# Substitutions in a nanobody modelled against a Spiroplasma acyl carrier protein

## The starting design and its pose

The starting design was a 122-residue nanobody (VHH) directed at an acyl carrier protein from an unclassified Spiroplasma. All structures and effects reported here were predictions from a structural model, plausible but unverified by experiment. Residues were numbered sequentially along each chain, not by an antibody scheme.

Target sequence: MNWLAEIAKLLKEKKGIKVKISLETNFRNLGLDSLELMDLIILAEEEYKFRIPDNKLSDINTVQDLIIIIEEVVNSNS

Starting nanobody: QVQLQESGGGLVQAGGSLRLSCAVSGSYSDDVVFGWYRQAPGKQREFVASIALTGRTSYRDSVKGRFTISRDNAKNTVYLQMNSLKPEDTAVYYCNALEGYDLEKDELYQYWGQGTQVTVSS

This is the structural model for those sequences.
């Protein structure tokens, strides 16, 4: 599973974003506010069947921040 | 295109140290993030550490304080300094370069090395 590609596809589907997405991409620079970021996270949790602990949500500013957390929660369950 | 070649793996005693090197060649964008991943037998490949060209670093929680990623700009080489090694750090370590995902072309720009074995004995 390549999480950069999956997150980028969700951004395209939800927000119509067409730009190149990198690990350094900041969600606010894509025009997402806090509620829109939470909606994206909830979509990813439902689509890929994982749960991000609430205490980690405020640490997410870049695409990489999100991916690191996802990989930790997904891989800890295998 | 980016080519990555790891070196520096080997057998080391628990508590010991090892430095992995990743020689980078080819061309890449300013958005590239270099990283180290590892895979133990029967387990999924997992993130270890990353460094952007800006110098920004990130680490898996379980290696924070023990591992340090760095980059030598002049040698175009990425390093992973591994201290206080434990048997659970035993894995094949892979160097990675991730430039990004192009949503218009639906293309992932990601490159992997061949891996280097790290074995930590008790």
């Amino acid at each position: 599973m390549n999480w950069l590609a999956e997150i980028a596809k969700l951004l395209k589907e939800k927000k119509g974003i067409k730009v190149k997405i990198s690990l350094e991409t900041n969600f606010r620079n894509l025009g997402l506010d806090s509620l829109e970021l939470m909606d994206l996270i909830i979509l990813a949790e439902e689509e890929y069947k994982f749960r991000i602990p609430d205490n980690k949500l405020s640490d997410i500013n870049t695409v990489q921040d999100l991916i690191i957390i996802i990989e930790e929660v997904v891989n800890s369950n295998s | 295109q980016v080519q990555l070649q790891e070196s520096g793996g080997g057998l080391v005693q628990a508590g010991g140290s090892l430095r992995l090197s990743c020689a980078v060649s080819g061309s890449y964008s300013d958005d590239v993030v270099f990283g180290w991943y590892r895979q133990a037998p029967g387990k999924q490949r997992e993130f270890v550490a990353s460094i952007a060209l800006t110098g920004r670093t990130s680490y898996r929680d379980s290696v924070k304080g023990r591992f340090t990623i760095s980059r030598d700009n002049a040698k175009n080489t990425v390093y992973l300094q591994m201290n206080s090694l434990k048997p659970e750090d035993t894995a094949v370590y892979y160097c990675n370069a991730l430039e990004g995902y192009d949503l218009e072309k639906d293309e992932l720009y990601q490159y992997w090395g061949q891996g280097t074995q790290v074995t930590v004995s008790s």

The nanobody's CDR3 lay across the target's first helix and the following loop, with Y101 and L103 making the broadest contacts. CDR1 rested on target S22 and L23, CDR2 met target E24 and Q64, and the framework reached target I68 and K56. Each candidate was built on, and compared with, the best design at that point, termed the parent.

## CDR3 and the edge of CDR2

The first candidate combined L98→F, E99→V, D102→S and L103→I. In the parent, L98 lay against target L4 and L23, E99 and D102 grazed the target around K20, and L103 contacted target A8, K12, I17, K18 and I21. The combination was predicted to be strongly deleterious. F98 added target S22 and I103 added L11, but the backbone hydrogen bond from position 103 to target K12 disappeared. No single substitution could be blamed.

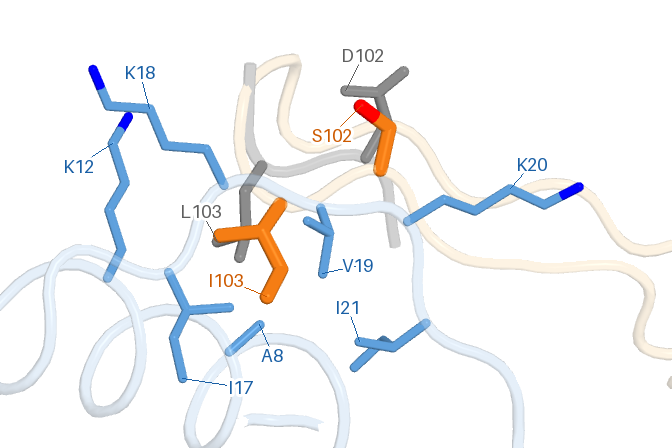
L103→I and D102→S near target A8, K12 and I17–I21, with old side chains in gray, new ones in orange and target residues in blue. Throughout, dashed lines are the polar contacts of just the one model drawn; the text counts only contacts that most of the models share.

S58→T added a methyl group to a CDR2 serine that only brushed target Q64 and I68. The prediction was essentially unchanged. T58 settled against target I68, apparently too small a gain to matter.

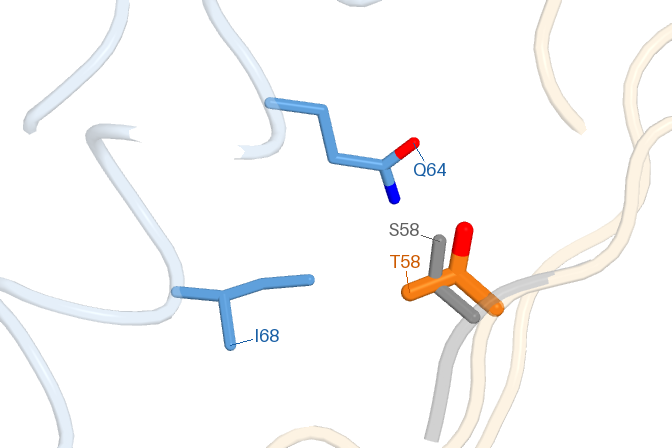
S58→T beside target Q64 and I68.

L108→F enlarged a CDR3 residue that rested on target N2. This candidate came out far behind in the prediction. The ring reached target L4 as well, while binder Y101 lost contact with target K9, suggesting that the extra bulk disturbed the seating of the loop.

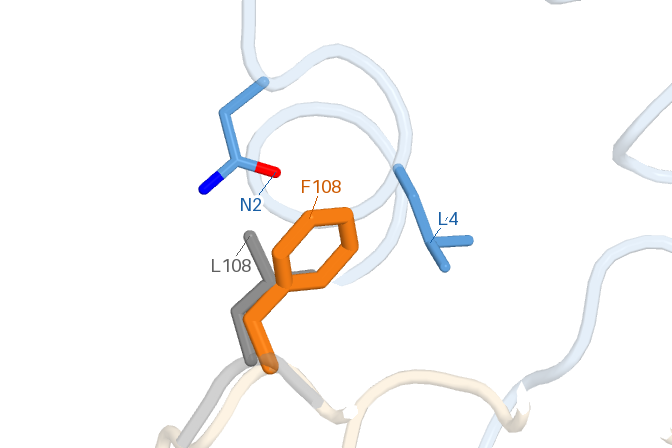
L108→F beside target N2 and L4.

L103→V shortened the side chain that sat between target helix residues A8 and K12 and loop residues I17, K18 and I21. The candidate was predicted to bind more tightly and became the parent. V103 kept target A8, K12 and K18 and gained K9, but gave up I17, I21 and the backbone hydrogen bond. The compact side chain may have fitted the helix better, although the contacts alone did not explain the gain.

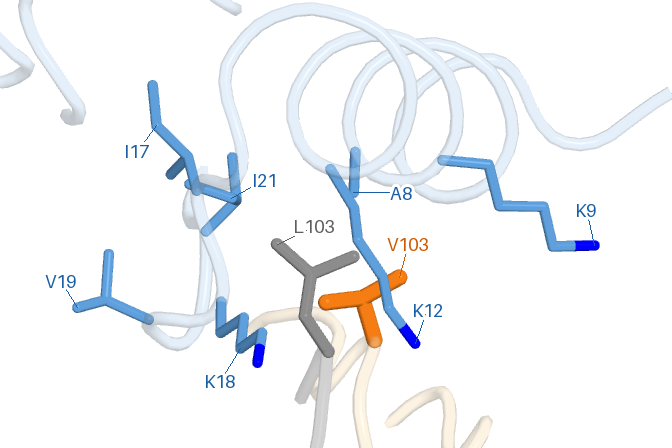
L103→V among target A8, K9, K12, I17, K18 and I21.

Y109→D placed an acid at a CDR3 position in only marginal contact with target K20. The model rated it harmful. D109 formed a salt bridge with that lysine, and binder E104 formed another with target K12. Exposed ion pairs often contribute little, and these perhaps failed to offset the loss of a ring that supported the loop.

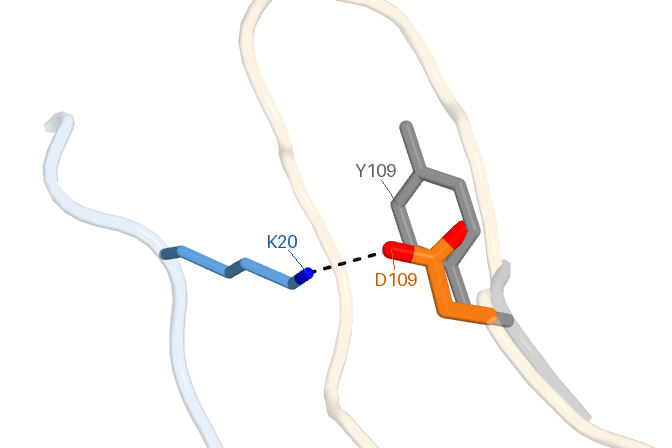
Y109→D near target K20.

The next candidate carried T54→S, L98→I, Y101→F and L108→G. In CDR2, T54 had skimmed target E24. In CDR3, L98 had contacted target L4 and L23, Y101 had covered target L4, A5 and A8, and L108 had met target N2. The set was predicted to be beneficial, and all four substitutions were carried forward.

S54 hydrogen-bonded to target E24, I98 retained only L23, F101 added K9, and G108 made no lasting contact. Elsewhere, binder D31 paired with target K20, and framework Y37 engaged target E71. The credit could not be divided among the four.

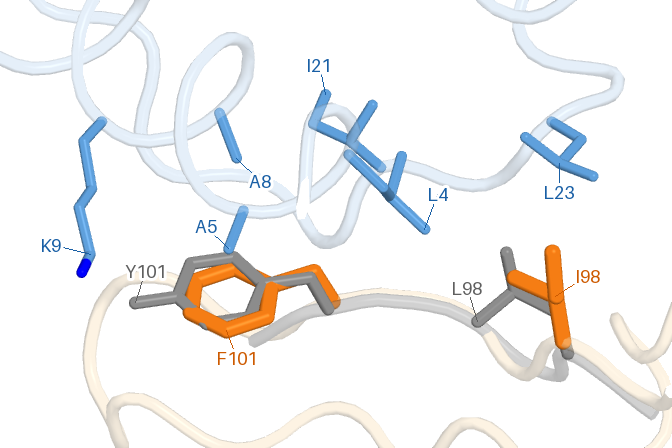
Y101→F and L98→I against target L4, A5, A8, K9, I21 and L23.

## CDR1 and the helix-facing side of CDR3

S29→I, D31→T, V33→I and Q110→L were introduced together. In CDR1, S29 had been at the fringe of target K20, D31 had paired with that lysine and touched S22, and V33 had rested on target L23. In CDR3, Q110 had hydrogen-bonded to target N2. By the model, this candidate was much less likely to bind. It could not be placed reliably on the target, so its contacts were unknown. Removing two polar anchors at once was one possible cause.

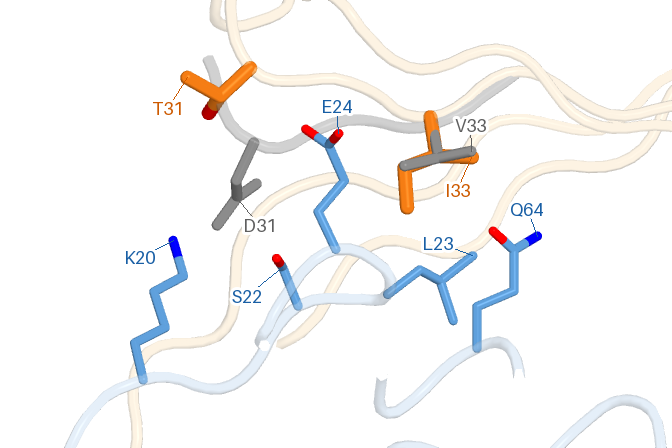
V33→I and D31→T, overlaid on the parent's pose, near target K20, S22, L23, E24 and Q64.

F101→L removed the ring that spanned target L4, A5, A8 and K9, at a residue whose backbone hydrogen-bonded to that of target I21. Binding was predicted to be weaker. Leucine preserved the backbone bond and most of the packing, but target K9 lost its contacts with binder positions 101, 103 and 106. The broader aromatic surface probably helped hold CDR3 along the helix.

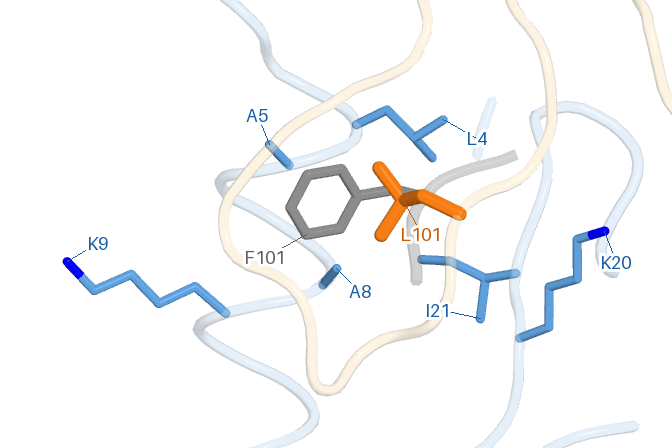
F101→L against target L4, A5, A8, K9, K20 and I21.

## CDR2 and the flanks of CDR3

S54→A deleted the hydroxyl that hydrogen-bonded to target E24. It was predicted to be harmless. A54 made no persistent contact, which implied that this bond was dispensable.

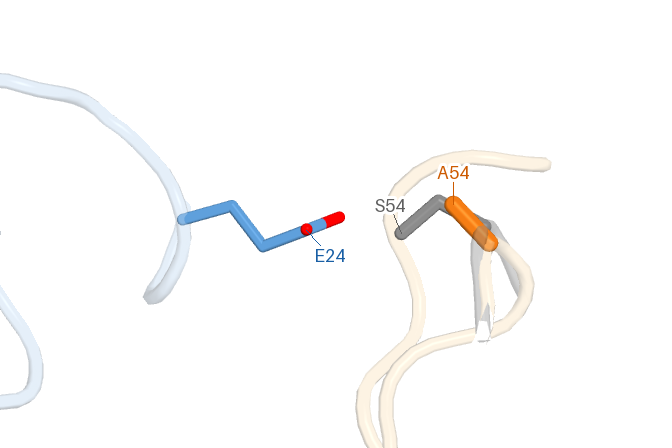
S54→A near target E24.

S58→A trimmed a serine that lay just within reach of target Q64. The candidate drew level with the parent in the prediction. A58 only grazed target Q64 and I68, so the serine hydroxyl had probably contributed little.

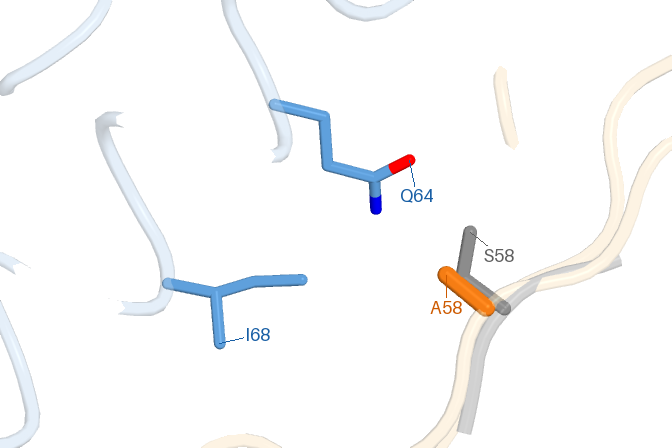
S58→A beside target Q64 and I68.

E99→V, this time alone, replaced a CDR3 acid in slight contact with target L4. It came out behind in the prediction. V99 was equally peripheral, and the contacts offered no explanation. An effect on loop shape or overall charge was possible.

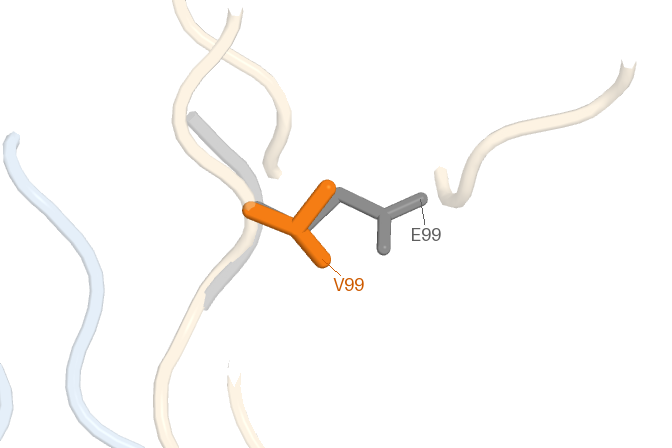
E99→V, with no target residue close enough to be drawn.

A52→R put a long, basic side chain where a CDR2 methyl group had met target E24. The predicted effect was severely deleterious. R52 did form a salt bridge with target E24 and a hydrogen bond to Q64, but framework Y37 and Q44 lost their contacts with target E71 and N75. Making room for arginine may have tilted the nanobody away from the target's last helix.

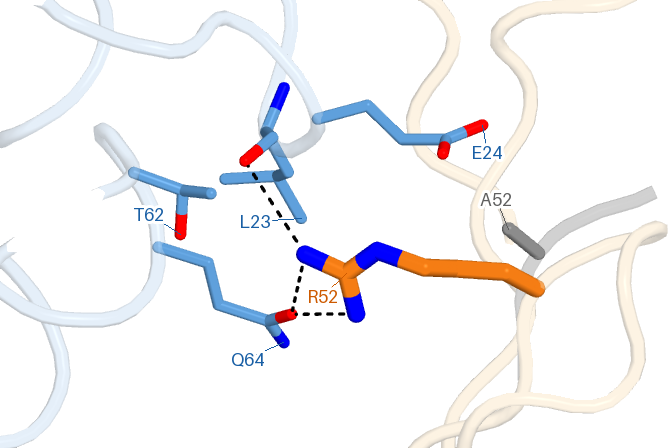
A52→R among target L23, E24, T62 and Q64.

D106→N removed the charge from a CDR3 residue that formed a salt bridge with target K9. The substitution was neutral in the model. N106 scarcely reached the lysine, while binder D102 gained contact with target K20. The bridge therefore appeared to be optional.

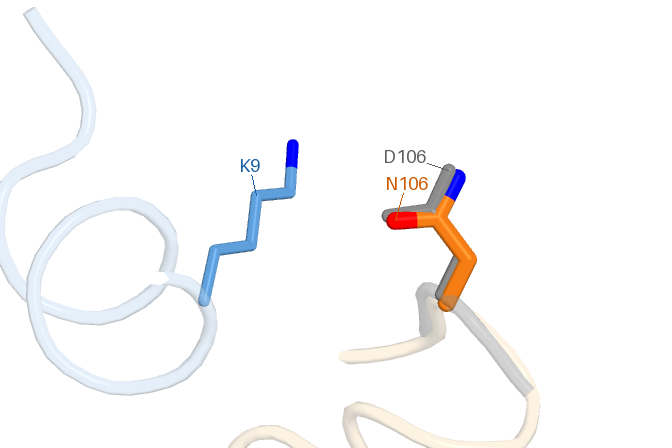
D106→N near target K9.

S58→W introduced a large aromatic group at the serine bordering target Q64. Predicted to be helpful, it was retained in the new parent. W58 packed against target E24, T62, Q64 and I68 and hydrogen-bonded to T62 and D65. Because threonine and alanine had changed little, the gain probably came from filling space that small side chains could not reach, with a ring able to both pack and donate a hydrogen bond.

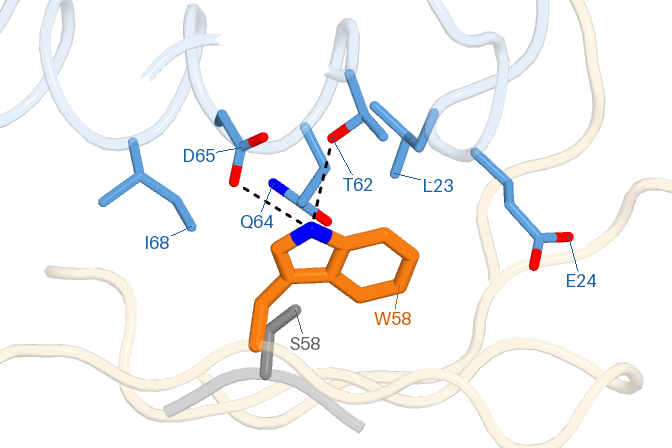
S58→W among target L23, E24, T62, Q64, D65 and I68.

## Around the target loop from K20 to E24

S29→Q lengthened a CDR1 residue at the margin of target K20. Predicted binding stayed about the same, and the parent was kept. Q29 came no closer to a real interaction, consistent with a position largely outside the interface.

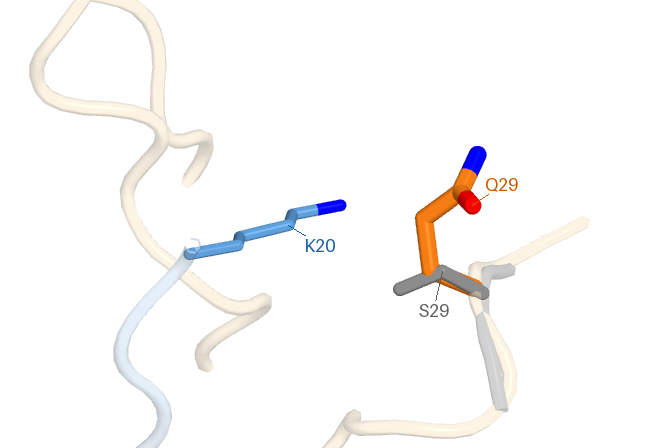
S29→Q near target K20.

G100→S added a side chain to a CDR3 glycine that passed lightly over target L4, K20, I21 and S22. The model registered no appreciable difference, and glycine was retained. S100 leaned on target S22, and binder D102 met target K20, but the bridge from binder D31 to that lysine was lost. These changes may have cancelled out.

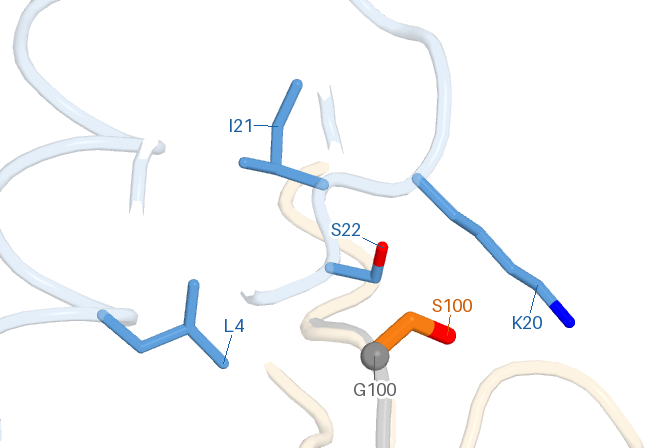
G100→S near target L4, K20, I21 and S22.

Another candidate joined D31→E, A52→E, F101→Q and V103→I. D31 had engaged target K20 and S22, A52 had touched target E24, and F101 and V103 had together covered the first helix from L4 to K12. The candidate was predicted to bind far more weakly. The model found no dependable pose for it. Placing an acid beside target E24 and exchanging the ring at 101 for a polar amide were both plausible liabilities, but neither was tested alone.

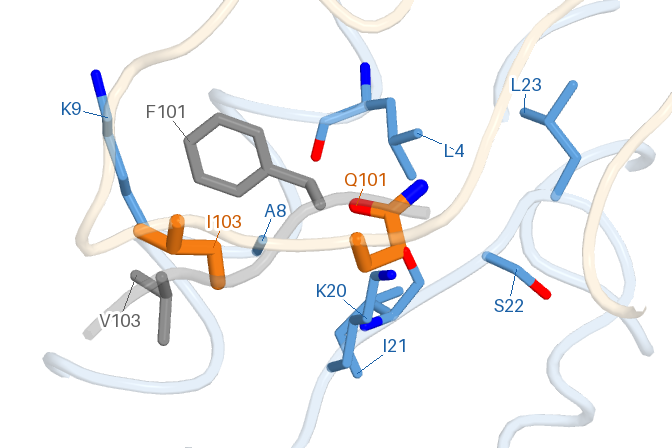
F101→Q and V103→I, overlaid on the parent's pose, near target L4, A8, K9 and K20–L23.

## The complete interface

The best design overall was the S58→W candidate, which also carried T54→S, L98→I, Y101→F, L103→V and L108→G. It came out far ahead of the starting design in the prediction, with a confidently modelled interface.

Final nanobody: QVQLQESGGGLVQAGGSLRLSCAVSGSYSDDVVFGWYRQAPGKQREFVASIALSGRTWYRDSVKGRFTISRDNAKNTVYLQMNSLKPEDTAVYYCNAIEGFDVEKDEGYQYWGQGTQVTVSS

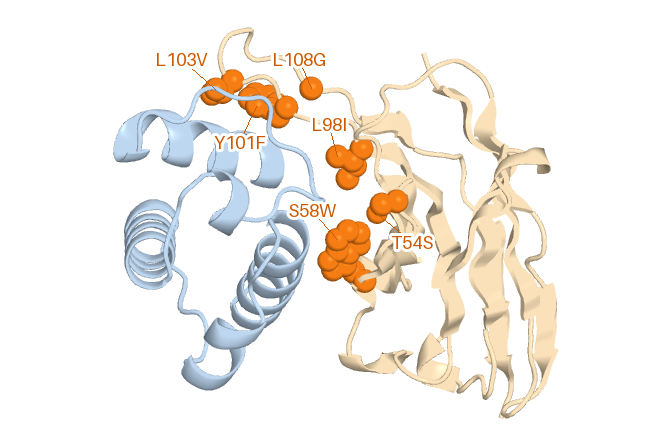
The final complex, with the target in pale blue, the nanobody in pale orange and side chains that differ from the start as orange spheres.

The predictions favored close packing on two patches of the target. On the first helix, CDR3 did best with an aromatic residue at 101, backbone-bonded to target I21, and a compact valine at 103. Around target T62, Q64, D65 and I68, tryptophan at binder position 58 outperformed small side chains. Between the patches, binder V33 and I98 covered target L23. Binder D31, Y37, Q44, S50, D61 and Q110 supplied polar contacts to target K20, E71, S78, Q64, K56 and N2, respectively, though none was tested individually.

The model favored keeping binder position 52 small and retaining E99 and Y109, despite their scant contacts. It disfavored arginine at 52, leucine at 101 and phenylalanine at 108, and tolerated the single substitutions tried at 29, 54, 100 and 106. New salt bridges were a poor guide: those from positions 52 and 109 both accompanied weaker predicted binding, so the predictions favored shape fit over added charge pairs.